The starting design is a nanobody whose three binding loops sit against a DUF2769 domain-containing protein from Methanocella.

Target sequence: MDKFDRTVKELKRLEPQDKARKVQRYLVKCQCPSCPSYTDCAKSDNEGIFCLMGNSFRCINEIKGCNCPACPVESELSMKDDMYCMKGSEFENRYFNNLR

Starting binder sequence: EVQLVESGGGLVQPGGSLRLSCAASGFDFEYYIMSWVRQAPGKGLEWVATIGNFLDPTYYVDSVKGRFTISRDNAKKSLYLQMNSLRAEDTAVYYCARLLHPSSRPEDPANYDHRGQGTLVTVSS

Here is the predicted structure of the unmutated complex.
Amino acid sequence: MDKFDRTVKELKRLEPQDKARKVQRYLVKCQCPSCPSYTDCAKSDNEGIFCLMGNSFRCINEIKGCNCPACPVESELSMKDDMYCMKGSEFENRYFNNLR
Amino acid sequence: EVQLVESGGGLVQPGGSLRLSCAASGFDFEYYIMSWVRQAPGKGLEWVATIGNFLDPTYYVDSVKGRFTISRDNAKKSLYLQMNSLRAEDTAVYYCARLLHPSSRPEDPANYDHRGQGTLVTVSS
Repeated sequence: MDKFDRTVKELKRLEPQDKARKVQRYLVKCQCPSCPSYTDCAKSDNEGIFCLMGNSFRCINEIKGCNCPACPVESELSMKDDMYCMKGSEFENRYFNNLR
Repeated sequence: EVQLVESGGGLVQPGGSLRLSCAASGFDFEYYIMSWVRQAPGKGLEWVATIGNFLDPTYYVDSVKGRFTISRDNAKKSLYLQMNSLRAEDTAVYYCARLLHPSSRPEDPANYDHRGQGTLVTVSS
């Protein structure tokens, strides 16, 4: 069980308001809004922290660069993948990669 | 076997409310992005709302924002849609749907690998 797995376990047991506060702390560190792939659509919908929240539903449709390798959230949680805005969250991808 | 069973539809007056439920079985429900999609008479499938799995982010088609609320209970393997301020244009068969893959776009109806039989919602004066 790595740091990501421990963090997931903690977040799952939080009440909605406490979970929202914790997510806000990650949002402050998140590099997605400054990423070349981030769009005005994504900004208007307040999308971000795709590594935890999942893919961009409609706003990010192509990769023009990726800040994930340099992102403080990724390093803090021991995540190593990239392009979460197109691939889905670390949580989802860990599950689906293990099915195959 | 993956199964999704919708319930809670019915006839309601404009401005009324309904709560739809979906019972899921045969798969690890908590790991899947789930959606409600609907099909109005004579129309194609339309995406309505989506809820993510981990932090429960919610997304809605613009026509239902502020009126509909999607929610899930992973312990009960259930998905819900609370529909308030219903309008005649909300009349449709509503389907609970499982998104194929975390990289799939929920707005594209082709991206759901399973859906239930549907539950009919009729909004009529």

Residues are numbered sequentially along each chain, without an antibody numbering scheme. The binder's CDR1 rests on a helical patch formed by target Phe91, Tyr95 and Phe96. CDR2 reaches a largely hydrophobic surface that includes target Val8, Leu11, Val23, Leu52 and Met53. CDR3 runs from target Phe96 to the loop spanning target Asn55 to Ile60.

All structures and outcomes here are computed predictions, untested by experiment. Each candidate makes one or more swaps in the binder and is compared with the working design, the best one so far.

## Candidate 1

Q: What happens when CDR3 takes L100E and E107Y together?

A: The modelled interaction gets stronger, and both swaps enter the working design. Binder Glu107 forms a salt bridge with target Arg58; tyrosine gives that up but lies against both Arg58 and target Phe57. Position 100 only grazes target Phe96 with either residue. The added aromatic packing is a plausible cause, though the swaps are not tested separately.

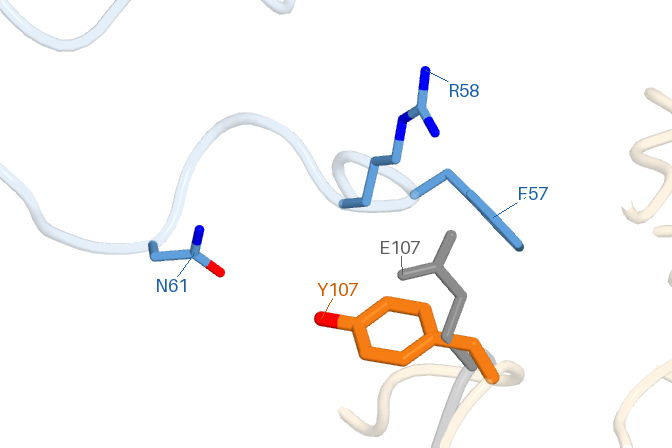
E107Y beside target Phe57, Arg58 and Asn61, with the old side chain gray, the new one orange and target residues blue. In every panel, a dashed line is a polar contact in that particular model; only those that persist from model to model count as bonds in the text.

## Candidate 2

Q: How does F54L in CDR2 fare?

A: It is predicted to strengthen binding and is carried forward. Leucine keeps the phenylalanine's contacts with target Val8, Leu11 and Phe91 but no longer reaches Leu52. A smaller hydrophobic side chain may settle more easily among these helical residues, although the contacts alone do not explain the gain.

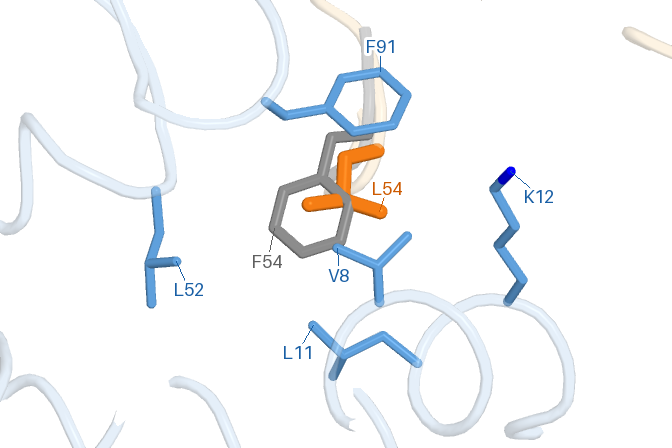
F54L among target Val8, Leu11, Lys12, Leu52 and Phe91.

## Candidate 3

Q: What does S104L do in CDR3?

A: The modelled interface is about as good as before, so the working design keeps Ser104. Serine and leucine each merely brush target Asn55, which suggests that the extra hydrophobic bulk has little to rest on.

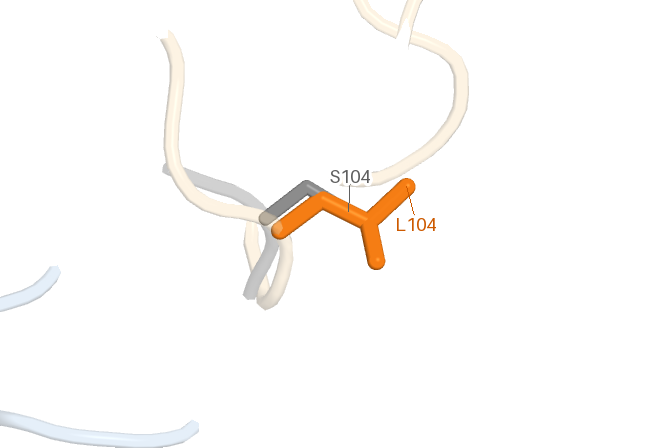
S104L, with no target residue near enough to be drawn.

## Candidate 4

Q: What follows from pairing D28P in CDR1 with L55I in CDR2?

A: Predicted binding hardly changes, and neither swap is kept. Binder Pro28 still leans on target Tyr95 but lacks the aspartate's hydrogen bond to it. Binder Ile55 loses target Leu11 while holding Lys19, Val23, Leu52 and Met53. The lost contacts seem dispensable, unless the swaps offset each other.

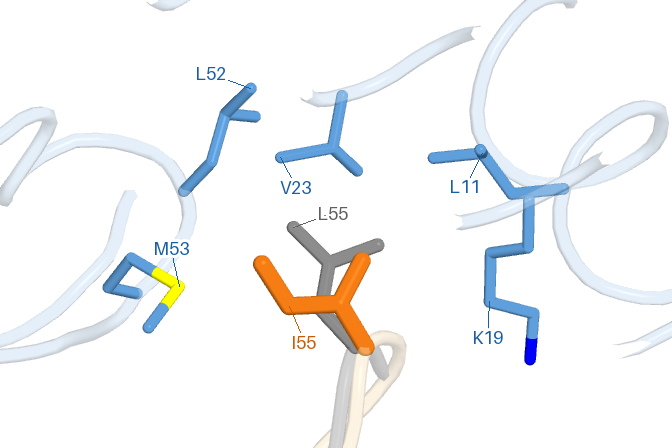
L55I among target Leu11, Lys19, Val23, Leu52 and Met53.

## Candidate 5

Q: R105Q puts a neutral amide in CDR3. What is the result?

A: The modelled interaction holds steady, and Arg105 stays. The arginine hydrogen-bonds to the backbone of target Ser56 and Ile60; glutamine retains the Ile60 bond and rests against target Arg58. Among other shifts, binder Asp56 gains a salt bridge with target Lys19, and binder Tyr32 leaves target Tyr95. A long hydrogen-bonding side chain appears sufficient here, even without a charge.

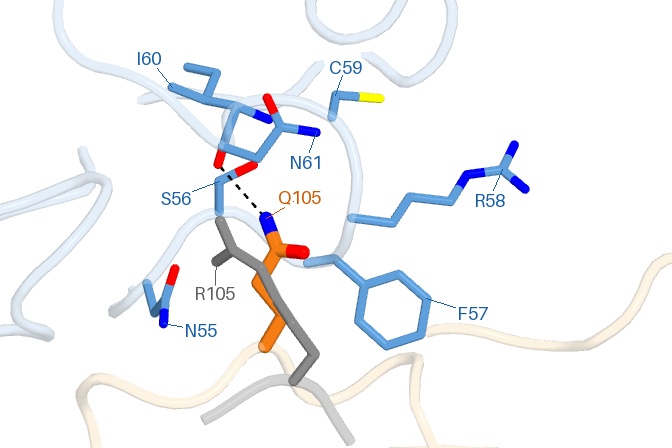
R105Q along the target stretch from Asn55 to Asn61.

## Candidate 6

Q: How does the design respond to P102S and P106F in CDR3?

A: The modelled interface deteriorates, and the pair is dropped. Binder Pro102 nestles against target Glu92 and Phe96 while its backbone hydrogen-bonds to target Asn55; serine makes no lasting contact. Binder Phe106 meets target Phe57, as the proline does. Binder Tyr32, Ile33 and Ser103 also lose contacts. Position 102 looks the likelier cause, but it is not isolated.

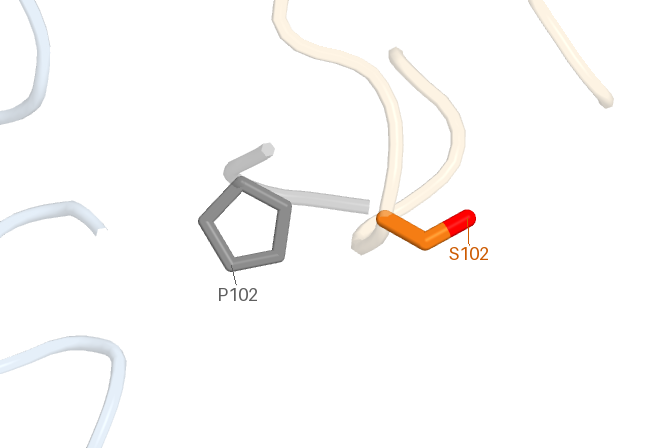
P102S, with the old binder laid onto the new pose and no target residue near enough to be drawn.

## Candidate 7

Q: What comes of Y31E in CDR1 combined with R105I in CDR3?

A: The pair is predicted to weaken binding greatly and is not kept. Binder Glu31 still touches target Phe91 and Tyr95, but sets a charge against their rings. Binder Ile105 has no side-chain hydrogen-bond donor and lets go of the target loop. The salt bridge from binder Glu30 to target Lys12 also disappears, and binder Lys65 nears the like-charged target Arg58. Either swap could contribute.

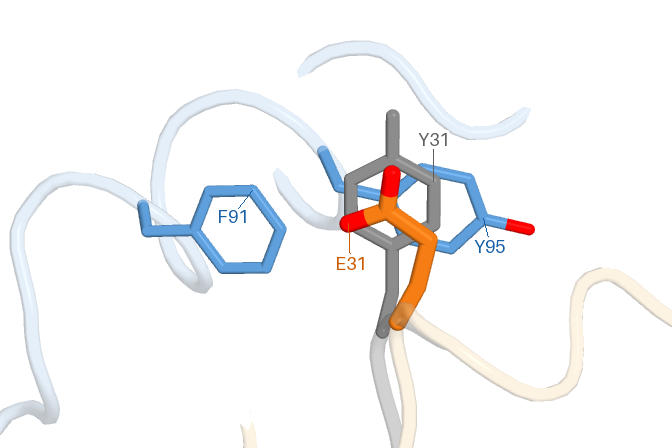
Y31E beside target Phe91 and Tyr95.

## Candidate 8

Q: What is the effect of Y107T in CDR3?

A: Predicted binding is essentially unchanged, so Tyr107 remains. Threonine keeps the contact with target Phe57 but not Arg58, and binder Arg105 loses its bond to target Ser56. An aromatic ring therefore seems unnecessary at 107, where reaching target Phe57 may be enough.

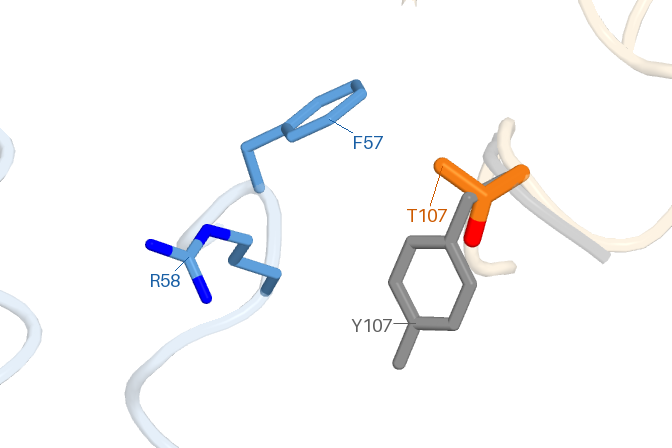
Y107T beside target Phe57 and Arg58.

## Candidate 9

Q: Where does S103M in CDR3 leave the design?

A: The modelled interaction gets weaker, and Ser103 is retained. Both residues lie against target Lys87, but with methionine the backbone hydrogen bond to target Asn55 is lost, while one forms from binder Ser104. Binder Thr50 also meets target Phe57. This exchange does not clearly explain the decline; perhaps the longer side chain fits the loop poorly.

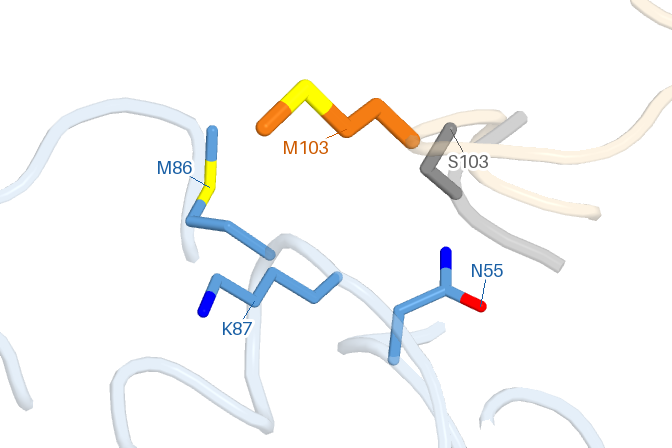
S103M near target Asn55, Met86 and Lys87.

## Candidate 10

Q: D28F in CDR1 and N53Y in CDR2 each add a ring. How do they fare?

A: Together they are predicted to weaken binding, and both are set aside. Binder Phe28 touches target Tyr95 without the aspartate's hydrogen bond. Binder Tyr53 keeps target Phe91 and reaches Lys12, but gives up the asparagine's packing and hydrogen bond with target Glu92, which binder Ile33 also leaves. Since candidate 4 tolerates losing the bond at 28, suspicion falls on N53Y, without proof.

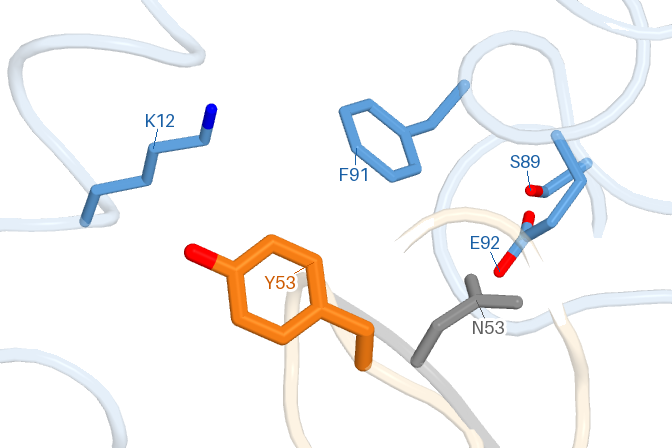
N53Y among target Lys12, Ser89, Phe91 and Glu92.

## Candidate 11

Q: What happens with P106G in CDR3?

A: The modelled interface improves, and Gly106 joins the working design. Glycine only skims target Phe57, where proline presses against it, but binder Thr50 now meets that ring and the backbone of binder Ser104 bonds to target Asn55. Those same gains bring no benefit in candidates 5 and 9, so glycine's backbone freedom may be what helps the loop settle.

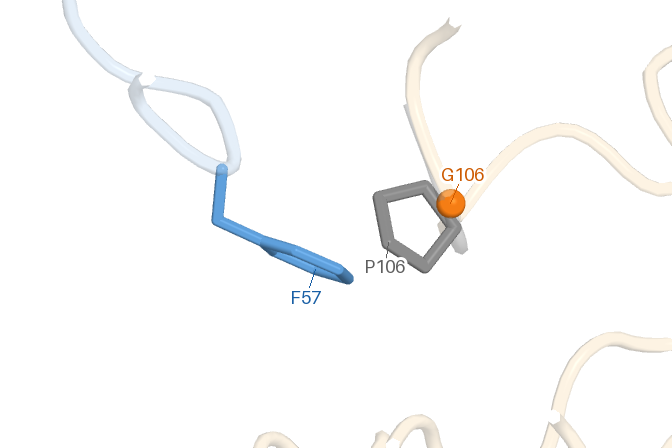
P106G beside target Phe57.

## Candidate 12

Q: What does R105S in CDR3 do?

A: The modelled interaction gets much weaker, so Arg105 stays. Serine loses the backbone bonds to target Ser56 and Ile60 and scarcely reaches Phe57, while binder Ile33 parts from target Glu92. Given that glutamine is tolerated, this position seems to need length as well as polarity.

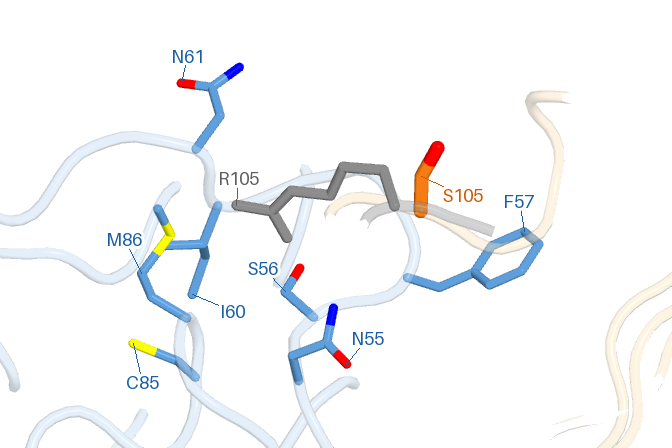
R105S near target Asn55, Ser56, Phe57, Ile60 and Asn61.

## Candidate 13

Q: How does S104Y in CDR3 compare with the working design?

A: Predicted binding is about level, and the swap is not adopted. Serine and tyrosine both bond to target Asn55 through their backbone, which probably explains why the side chain matters little here.

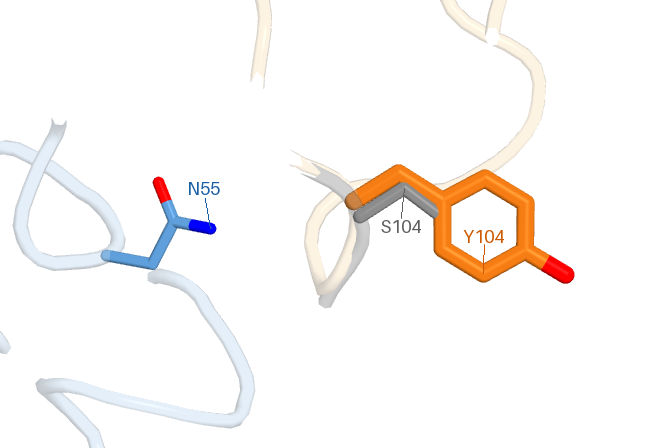
S104Y beside target Asn55.

## Candidate 14

Q: What results from R105Y in CDR3?

A: This swap is predicted to weaken binding and is discarded. Tyrosine lies against target Phe57 instead of bonding to the backbone of Ser56 and Ile60. Binder Pro102 also loses its bond to target Asn55, and binder Tyr32 and Ile33 lose some packing. Ring contact seems only a partial substitute for the arginine's hydrogen bonds.

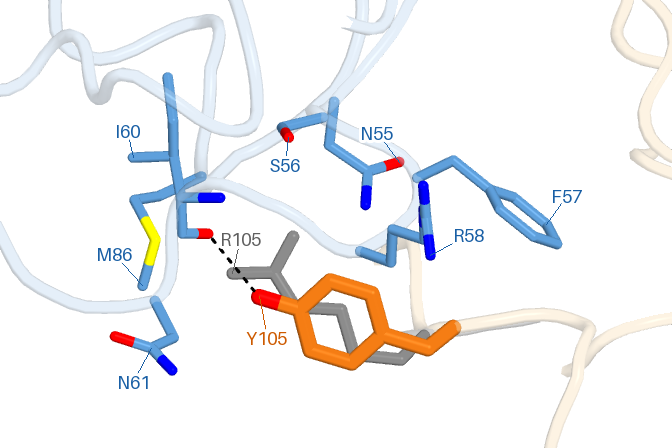
R105Y near target Asn55, Ser56, Phe57, Arg58 and Ile60.

## Candidate 15

Q: What follows from L55Y in CDR2?

A: The modelled interface neither gains nor loses much, and Leu55 remains. Tyrosine covers target Leu11, Val23, Leu52 and Met53 but not Lys19, while binder Arg105 adds a hydrogen bond to target Asn61. The patch appears to accept several shapes of hydrophobic side chain.

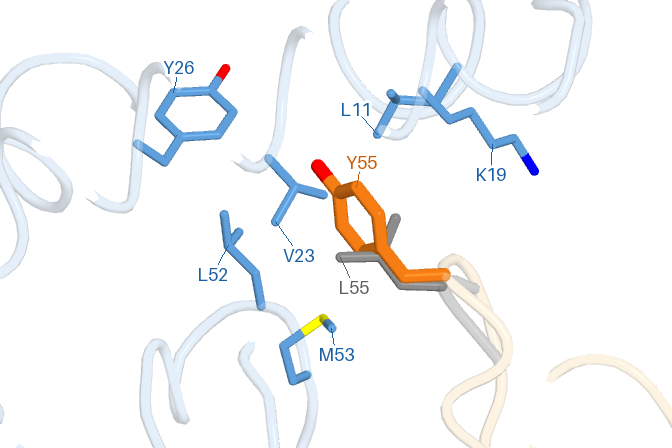
L55Y among target Leu11, Lys19, Val23, Tyr26, Leu52 and Met53.

## Candidate 16

Q: How do the adjacent CDR3 swaps H101V and P102N fare?

A: The modelled interface deteriorates sharply, and neither is kept. Binder Val101 preserves the histidine's contact with target Phe96, but binder Asn102 loses the proline's hold on target Asn55, Glu92 and Phe96. Binder Tyr32 and Ile33 again lose packing. The resemblance to candidate 6 points to Pro102, whose rigid ring may shape the loop, though it is never changed alone.

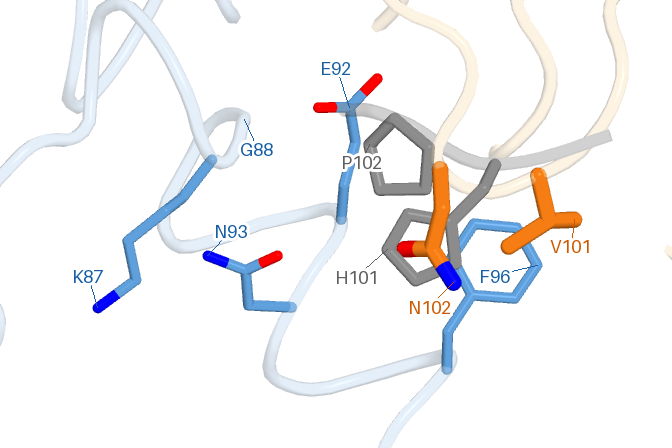
H101V and P102N near target Lys87, Gly88, Glu92, Asn93 and Phe96.

## Candidate 17

Q: What is the effect of Y32P in CDR1?

A: It is predicted to weaken binding severely, so Tyr32 stays. The tyrosine sits against target Tyr95 and Phe96, whereas proline finds no stable contact, and binder His101 also slips off Phe96. Lost aromatic packing is a likely reason, and proline may also distort CDR1.

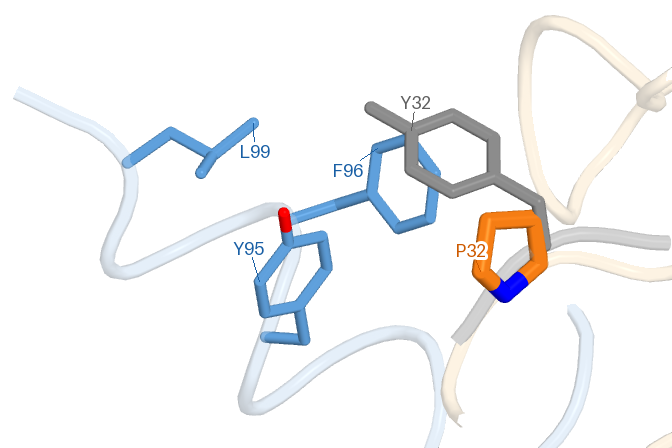
Y32P near target Tyr95, Phe96 and Leu99.

## The resulting design

The best design overall is candidate 11, carrying F54L, L100E, P106G and E107Y. Its modelled interaction is far stronger than the starting design's, and its interface is predicted with confidence.

Final binder sequence: EVQLVESGGGLVQPGGSLRLSCAASGFDFEYYIMSWVRQAPGKGLEWVATIGNLLDPTYYVDSVKGRFTISRDNAKKSLYLQMNSLRAEDTAVYYCARLEHPSSRGYDPANYDHRGQGTLVTVSS

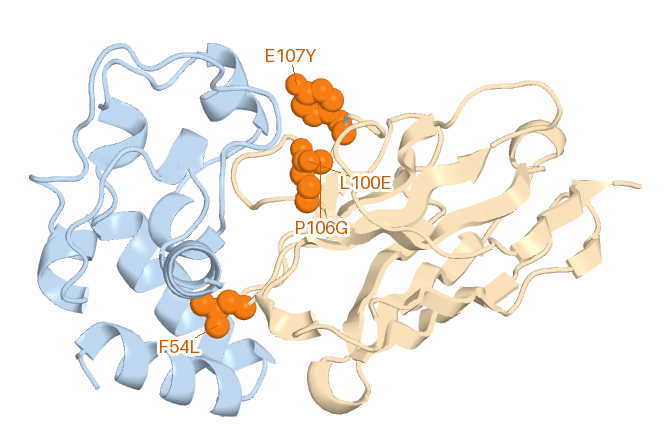
The whole final complex, with the target pale blue, the binder pale orange and side chains that differ from the start as orange spheres.

## What this target wants

Against target Phe91, Glu92, Tyr95 and Phe96, the predictions favor an aromatic binder Tyr32 and, on evidence from paired swaps, Tyr31, a hydrogen-bonding Asn53 and a rigid Pro102. On the hydrophobic helical surface, they prefer leucine to phenylalanine at binder position 54 and accept leucine, isoleucine or tyrosine at 55.

Along the target loop, they favor a long hydrogen-bond donor at binder position 105, arginine or glutamine, that reaches the backbone of target Ile60. Around it, they favor a small Ser103, a flexible Gly106 and a residue at 107 that touches target Phe57, while binder position 104 is permissive.

They disfavor proline at binder position 32, methionine at 103 and residues at 105 that give up the bond to the target backbone. Less certainly, they also warn against replacing binder Pro102, or placing glutamate at 31 or a bulky ring at 53.